# Side-chain replacements in a minibinder for a PadR family regulator

The starting design was an 87-residue minibinder modelled against a bacterial PadR family transcriptional regulator. All structures and binding effects described here were predicted by computation, and none was measured.

Target sequence: MYKELVMAKTNAAFMSGIPELVVLRLLSRSEMYGYELIRAIRLTSGESIVLAEGVVYPTLHGLEQRGLLKAKEKLVKGRLRVYYQTTAKGKKRLVELENDWHRINNGVEAILRRVVCQN

Starting binder sequence: SSYRLLRVRAYRRRSSSSGRTYYYYEFRIRPSGSTREEILRLRFDSLEQTHEFLYRLEKYADDEDEEFLRRLLALAPRMGITVERYQ

A model of the two together, with the target as the first chain:
């Protein structure tokens, strides 16, 4: 029996900005091909972030079109693969995204820690 | 019905008449029980098309040659990729 591909079950709107952030971060550290990246996201996040293949490829493509990633073909184990790596422009964008993430996360945490008055 | 994948080549060729660049993957294969080799040549209209094709095949990249080639041959026509076979 062929298992269904794991799709992220997390609210899509809640996760909408996360693919770009995590992709740029991981590919700033080392080049990877698409399937390798999907696995790296899952493993590095401790299974907390699982991105479907249908999310990752459009993310890679969009970032490449914007000049934030570069792509090159490599032959690995007799098969061609496309490797991606974050460009200098992509690293600048990554800094912006990380700053935005920290600001918003700090704000959300502050709200979650406070007692909310019910009306 | 089974195949061995012997070699993969990738190259690009500019048409002198149109100025267009075409992208090619050639898969050199040998059917089981044969000493005769065949070449599957795939022609792509853009670098982007090659990257999407390879991405869609990545989950099969560690499979046996026969299964990988079966997936490859099933995918190519769905993406409008021209496949030629010759010896």
């Amino acid at each position: 029996m062929y298992k269904e591909l794991v799709m992220a079950k997390t609210n899509a709107a809640f996760m909408s900005g996360i693919p770009e952030l995590v992709v740029l971060r991981l590919l700033s550290r080392s080049e990877m091909y698409g399937y390798e990246l999907i696995r790296a996201i899952r493993l590095t996040s401790g299974e907390s972030i699982v991105l479907a293949e249908g999310v990752v490829y459009p993310t890679l493509h969009g970032l490449e079109q914007r000049g934030l990633l570069k792509a090159k073909e490599k032959l690995v184990k007799g098969r061609l693969r496309v490797y991606y790596q974050t460009t200098a422009k992509g690293k600048k964008r990554l800094v912006e995204l990380e700053n935005d993430w920290h600001r918003i996360n700090n704000g959300v945490e502050a709200i979650l820690r406070r007692v909310v008055c019910q009306n | 019905s089974s195949y061995r994948l012997l070699r993969v080549r990738a190259y690009r060729r500019r048409s002198s008449s149109s100025g267009r660049t075409y992208y090619y993957y050639e898969f050199r294969i040998r059917p089981s029980g044969s000493t005769r080799e065949e070449i599957l040549r795939l022609r792509f209209d853009s670098l982007e098309q090659t990257h999407e094709f390879l991405y869609r095949l990545e989950k099969y990249a560690d499979d046996e040659d026969e299964e990988f080639l079966r997936r490859l041959l099933a995918l190519a026509p769905r993406m409008g990729i021209t496949v030629e076979r010759y010896q």

The binder's first helix lay across the target's helical surface around Gly34, Tyr57 and His61 and reached the strand bearing Leu80 and Val82. Two binder strands also met Leu80, while the binder's Leu5, Ala61, Asp65 and Phe68 surrounded target Arg79. Each step modified the best design so far, called the parent, and was compared with it.

Step 1. Replacing tyrosine 55 with phenylalanine ranked higher and gave a new parent. In the first helix, the tyrosine had touched target Gly34 and Tyr57 and hydrogen-bonded to the Glu53 backbone. Phenylalanine gave up that bond but contacted all three residues, plus Ile38 and Val56. This largely nonpolar site seemed to prefer a ring without a hydroxyl.

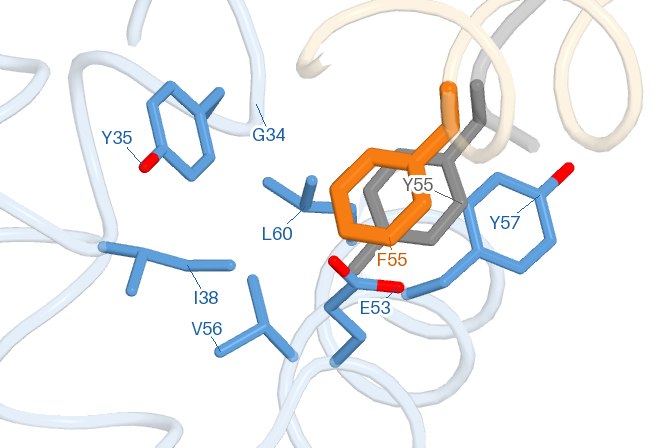
Tyrosine 55 to phenylalanine, with the old side chain gray, the new one orange and target residues, including Ile38, Val56 and Tyr57, blue. Each close-up shows one of several predicted models, with close polar atoms joined by dashes; the text follows the consensus of the predictions, so the two can differ.

Step 2. Changing lysine 59 to isoleucine scored below the parent. Both side chains rested against target Tyr35 from the first helix, but only lysine could form a salt bridge with target Glu53. Losing that charge pair probably contributed, and a hydrogen bond from the binder's Glu52 backbone to target Tyr57 also disappeared.

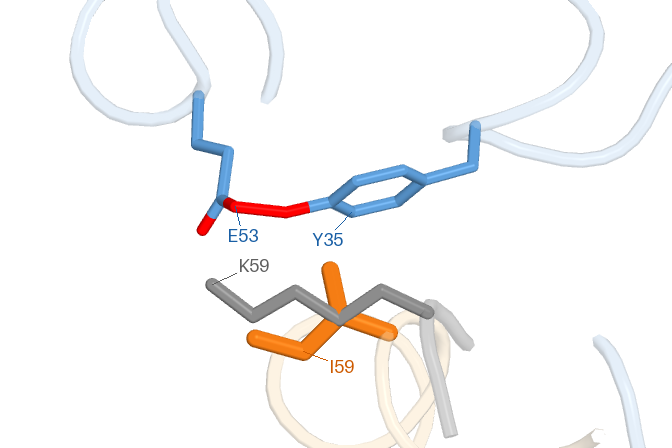
Lysine 59 to isoleucine, beside target Tyr35 and Glu53.

Step 3. With phenylalanine 68 changed to aspartate, predicted binding was far weaker. The ring, in the second helix, had lain against target Arg79, whereas aspartate found no lasting contact despite its complementary charge. The binder shifted, and its Tyr25 lost hold of target Glu73. Arg79 apparently needed a broad surface here more than another acid.

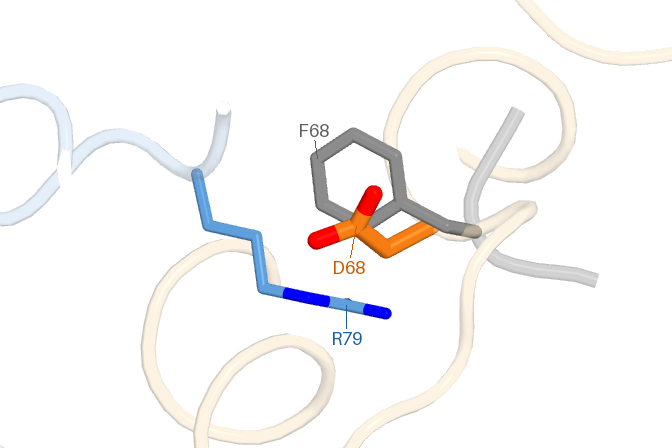
Phenylalanine 68 to aspartate, near target Arg79.

Step 4. The replacement of phenylalanine 68 with leucine ranked lower. Leucine still touched target Arg79, so contact alone was not enough. A flat aromatic ring can stack against arginine's charged group, an interaction that leucine cannot offer, and this may explain the difference.

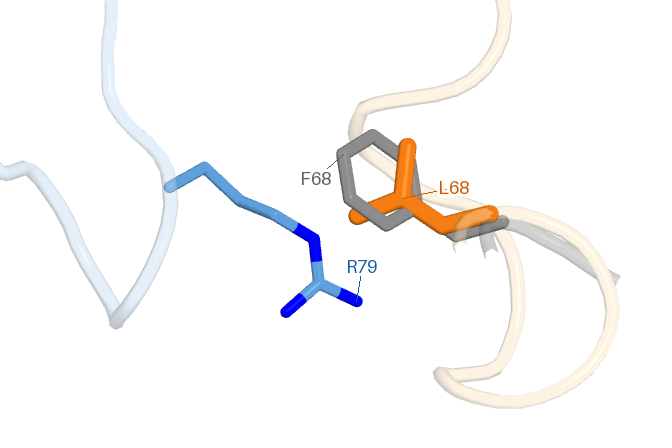
Phenylalanine 68 to leucine, near target Arg79.

Step 5. Changing alanine 10 to arginine left the ranking about level, and the parent stayed. From the first strand, alanine had only grazed target Glu73 and Leu80. Arginine formed a salt bridge with Glu73, but binder Tyr25 stopped leaning on that residue, so the gain and loss may have cancelled.

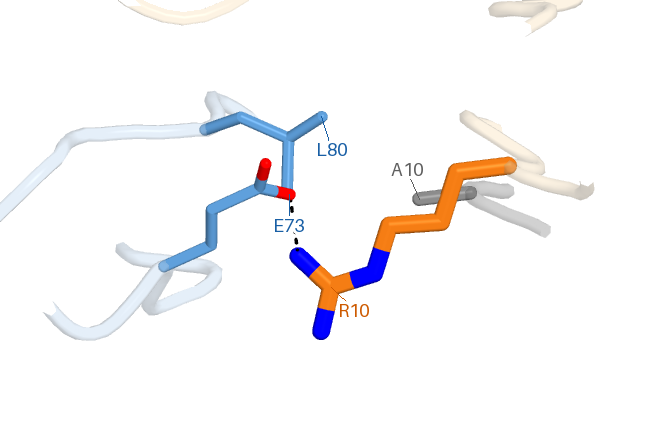
Alanine 10 to arginine, with target Glu73 and Leu80.

Step 6. Threonine 50 to leucine came out ahead in the prediction and was carried forward. This first-helix position had scarcely reached target Glu73, and leucine merely brushed Glu73 and Leu80. Nearby, binder Val8 moved from target Leu80 to Leu75 and Gly78, binder Ala10 settled against Leu80, and binder Tyr25 let go of Glu73. The benefit may therefore have come indirectly, through repacking around the target's strands.

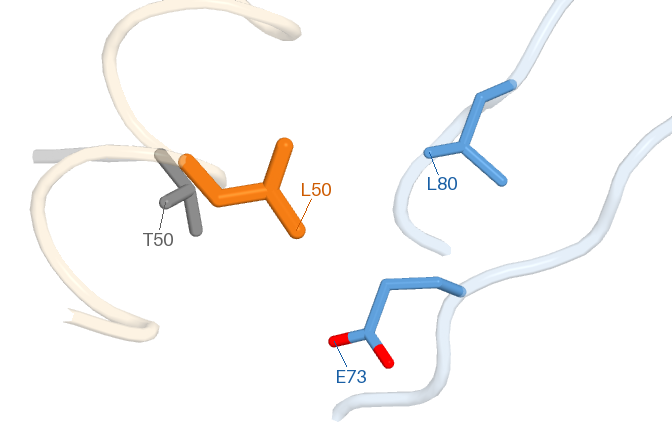
Threonine 50 to leucine, with target Glu73 and Leu80.

Step 7. Changing glutamate 52 to alanine scored about the same as the parent and was not kept. Like glutamate, alanine touched target Tyr57 from the first helix, and its backbone hydrogen-bonded to that residue. The acidic group appeared dispensable.

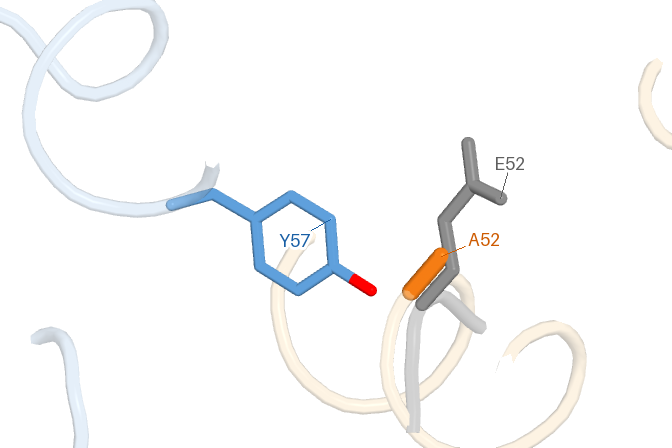
Glutamate 52 to alanine, beside target Tyr57.

Step 8. Valine 8 to tyrosine ranked far lower. Valine, on the first strand, had fitted against target Leu75 and Gly78, while tyrosine met Leu75 and Leu80. Binder Ala10 lost its contact with Leu80, and binder Arg12 lost its salt bridge to target Glu73. The larger ring probably crowded its neighbours out of place.

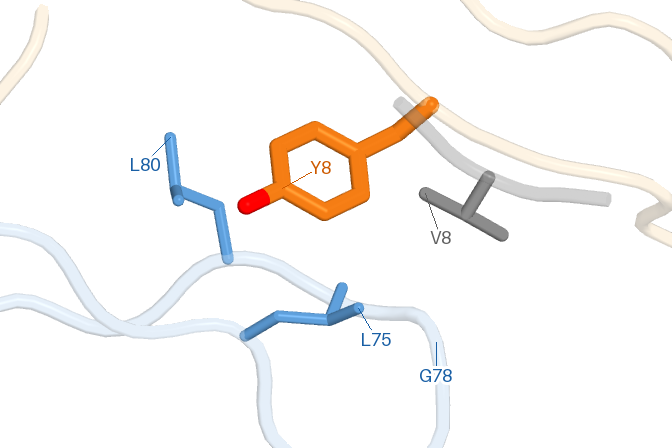
Valine 8 to tyrosine, among target Leu75, Gly78 and Leu80.

Step 9. When phenylalanine 68 was changed to tryptophan, predicted binding was essentially unchanged, and the parent remained. Tryptophan covered target Arg79 as phenylalanine had, supporting a preference for an aromatic face. Elsewhere, binder Lys59 gained a salt bridge to target Glu53 while binder Asp62 lost one to target Arg81.

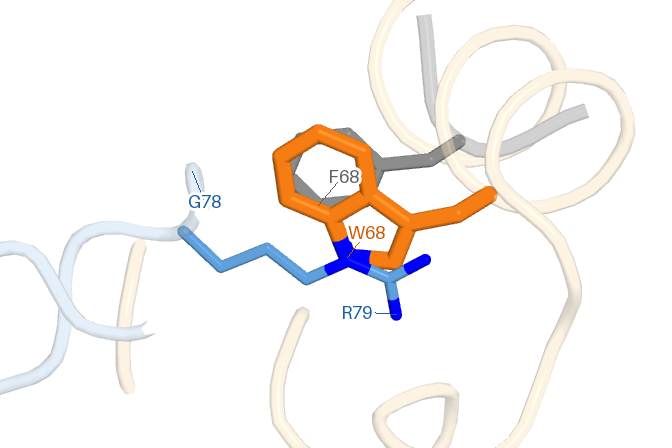
Phenylalanine 68 to tryptophan, by target Gly78 and Arg79.

Step 10. Together, tyrosine 25 to serine and glutamate 52 to alanine scored far below the parent. On the second strand, tyrosine had pressed against target Leu80 and hydrogen-bonded to its backbone, but serine hardly reached it. Ala52 kept contact with target Tyr57. Because the alanine alone had been neutral in step 7, the loss of bulk at position 25 was the likely cause.

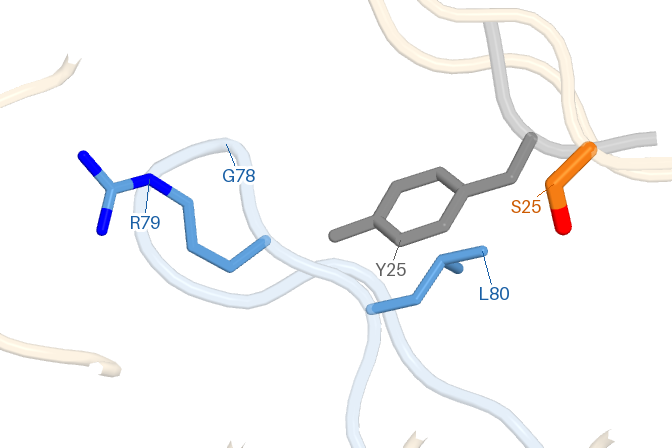
Tyrosine 25 to serine, with target Gly78, Arg79 and Leu80.

Step 11. Tyrosine 25 to isoleucine roughly tied with the parent and was not adopted. Isoleucine lacked the hydrogen bond to target Leu80 but still lay against that residue. Set beside the serine result, this suggested that nonpolar bulk mattered more here than a hydroxyl or a ring.

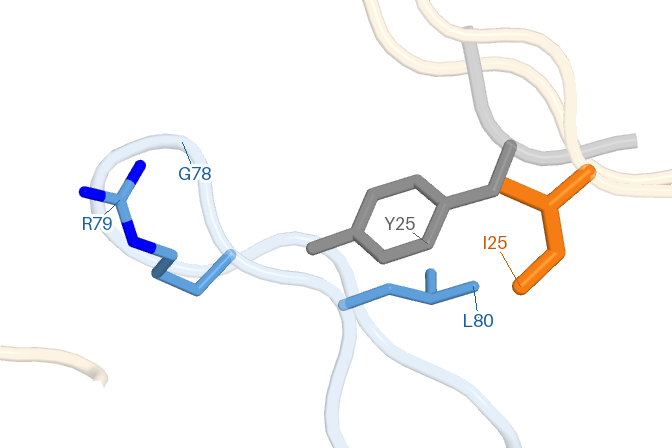
Tyrosine 25 to isoleucine, with target Gly78, Arg79 and Leu80.

Step 12. Pairing aspartate 65 to asparagine with phenylalanine 68 to valine came out behind in the prediction. In the second helix, asparagine exchanged a salt bridge to target Arg79 for hydrogen bonds to Arg79 and the target's Lys77 backbone. Valine still touched Arg79, though without a ring. Either loss could have mattered, and this step did not separate them.

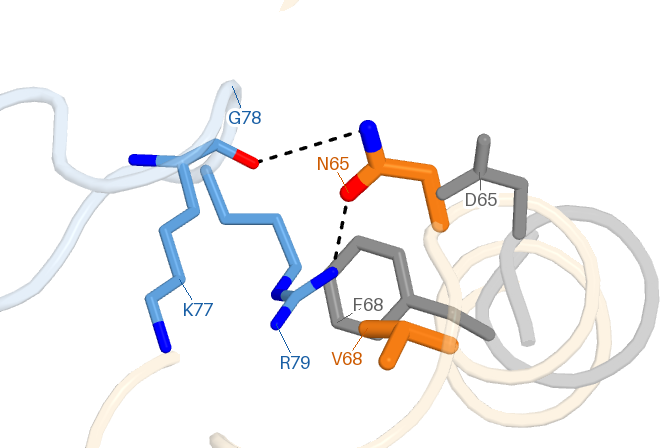
Aspartate 65 to asparagine and phenylalanine 68 to valine, near target Lys77, Gly78 and Arg79.

Step 13. Glutamate 48 to glutamine, combined with aspartate 63 to valine, ranked about even, so neither was retained. Glutamine kept the first helix's contact with target His61 and added a hydrogen bond. Loop residue 63 bonded to target Arg79 through its backbone both before and after, which may be why such a different side chain was tolerated.

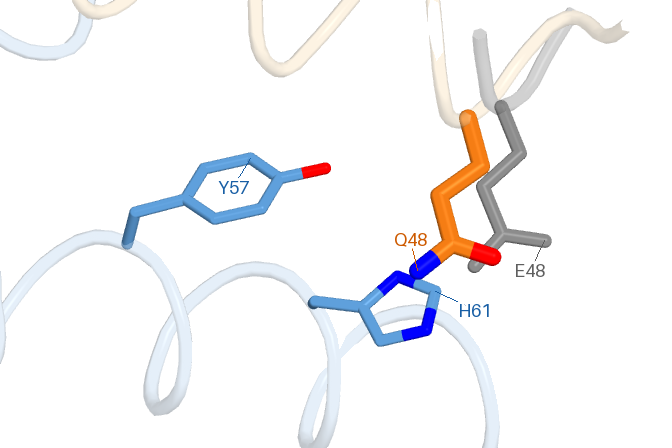
Glutamate 48 to glutamine, beside target Tyr57 and His61.

Step 14. Phenylalanine 68 to aspartate, now made in the parent carrying Leu50, again ranked far lower. The position lost its contact with target Arg79 and the binder shifted, drawing its Val8 away from target Leu75 and Gly78. As in step 3, the ring seemed to help hold the whole binder in position.

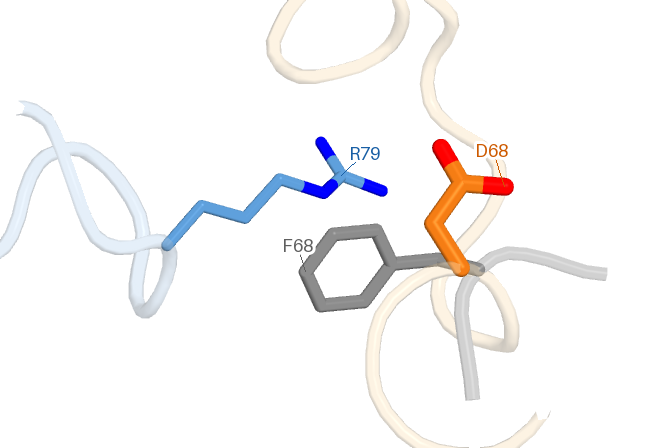
Phenylalanine 68 to aspartate, with target Arg79.

Step 15. Changing leucine 54 to tyrosine made predicted binding weaker. From the first helix, leucine had spanned target Leu80 and Val82, whereas tyrosine reached only Leu80. Binder Phe55 gained contacts with target Val56 and Leu60, but these apparently did not offset a poorer fit of the long ring against the strand.

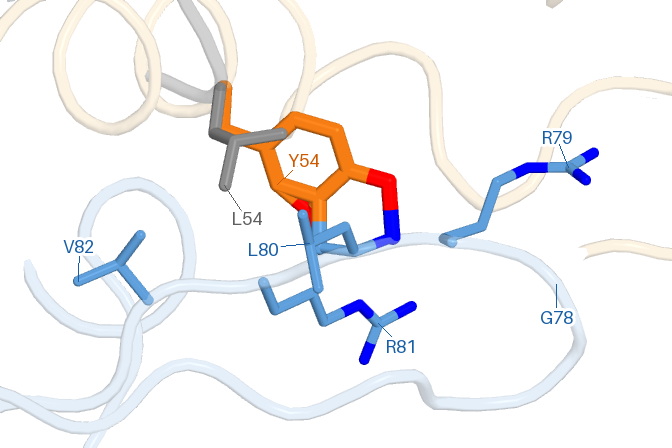
Leucine 54 to tyrosine, along target Gly78 through Val82.

Step 16. Alanine 10 to tyrosine together with leucine 54 to valine scored above the parent, and both were kept. Tyrosine preserved alanine's contact with target Leu80 while also touching and hydrogen-bonding to Glu73. Valine held on to target Leu80 and Val82 and added Arg81. Both plausibly improved the fit to the target's strands, but neither was tested alone, so the credit belonged to the pair.

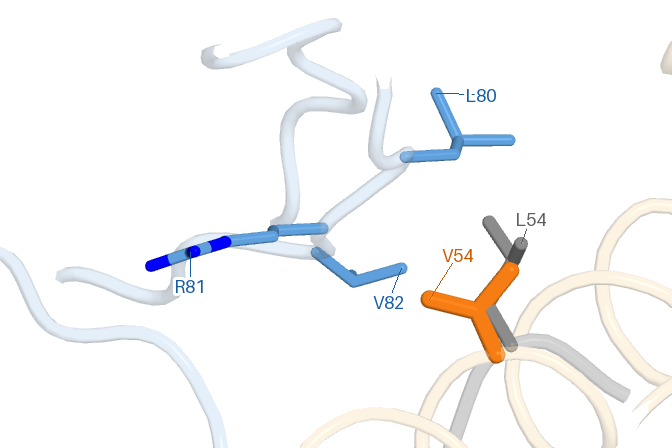
Leucine 54 to valine, against target Leu80, Arg81 and Val82.

The design from step 16 was the best overall and ranked far higher than the start, with a confidently predicted interface. It carried alanine 10 to tyrosine, threonine 50 to leucine, leucine 54 to valine and tyrosine 55 to phenylalanine.

Final binder sequence: SSYRLLRVRYYRRRSSSSGRTYYYYEFRIRPSGSTREEILRLRFDSLEQLHEFVFRLEKYADDEDEEFLRRLLALAPRMGITVERYQ

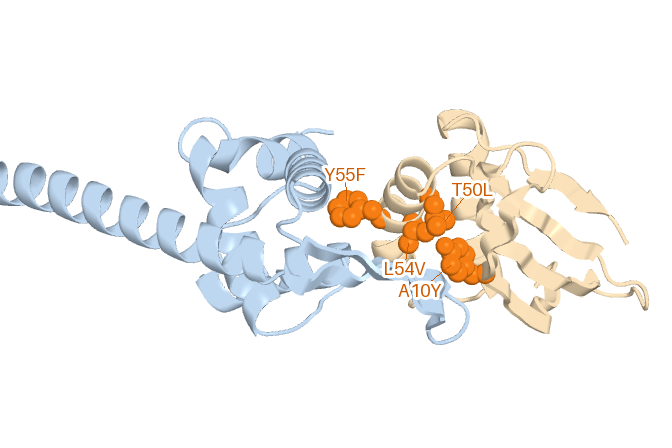
The final complex, with the target pale blue, the binder pale orange and side chains that differ from the start shown as orange spheres.

Against this target, the predictions favored a nonpolar core with paired charges around it. Binder position 55 did better with phenylalanine than tyrosine against the target's helices, and position 59 with lysine near target Glu53. Target Arg79 was best served by an aromatic ring at binder position 68, with Asp65 retained alongside. Around target Leu75, Leu80 and Val82, the favored binder had a compact valine at 8, nonpolar bulk at 25, leucine at 50, and Val54 combined with Tyr10. Binder positions 48, 52 and 63 tolerated the replacements tried. The predictions argued against tyrosine at 8 or 54, a small polar residue at 25, removing the charge at 59, and losing the ring at 68, especially to aspartate.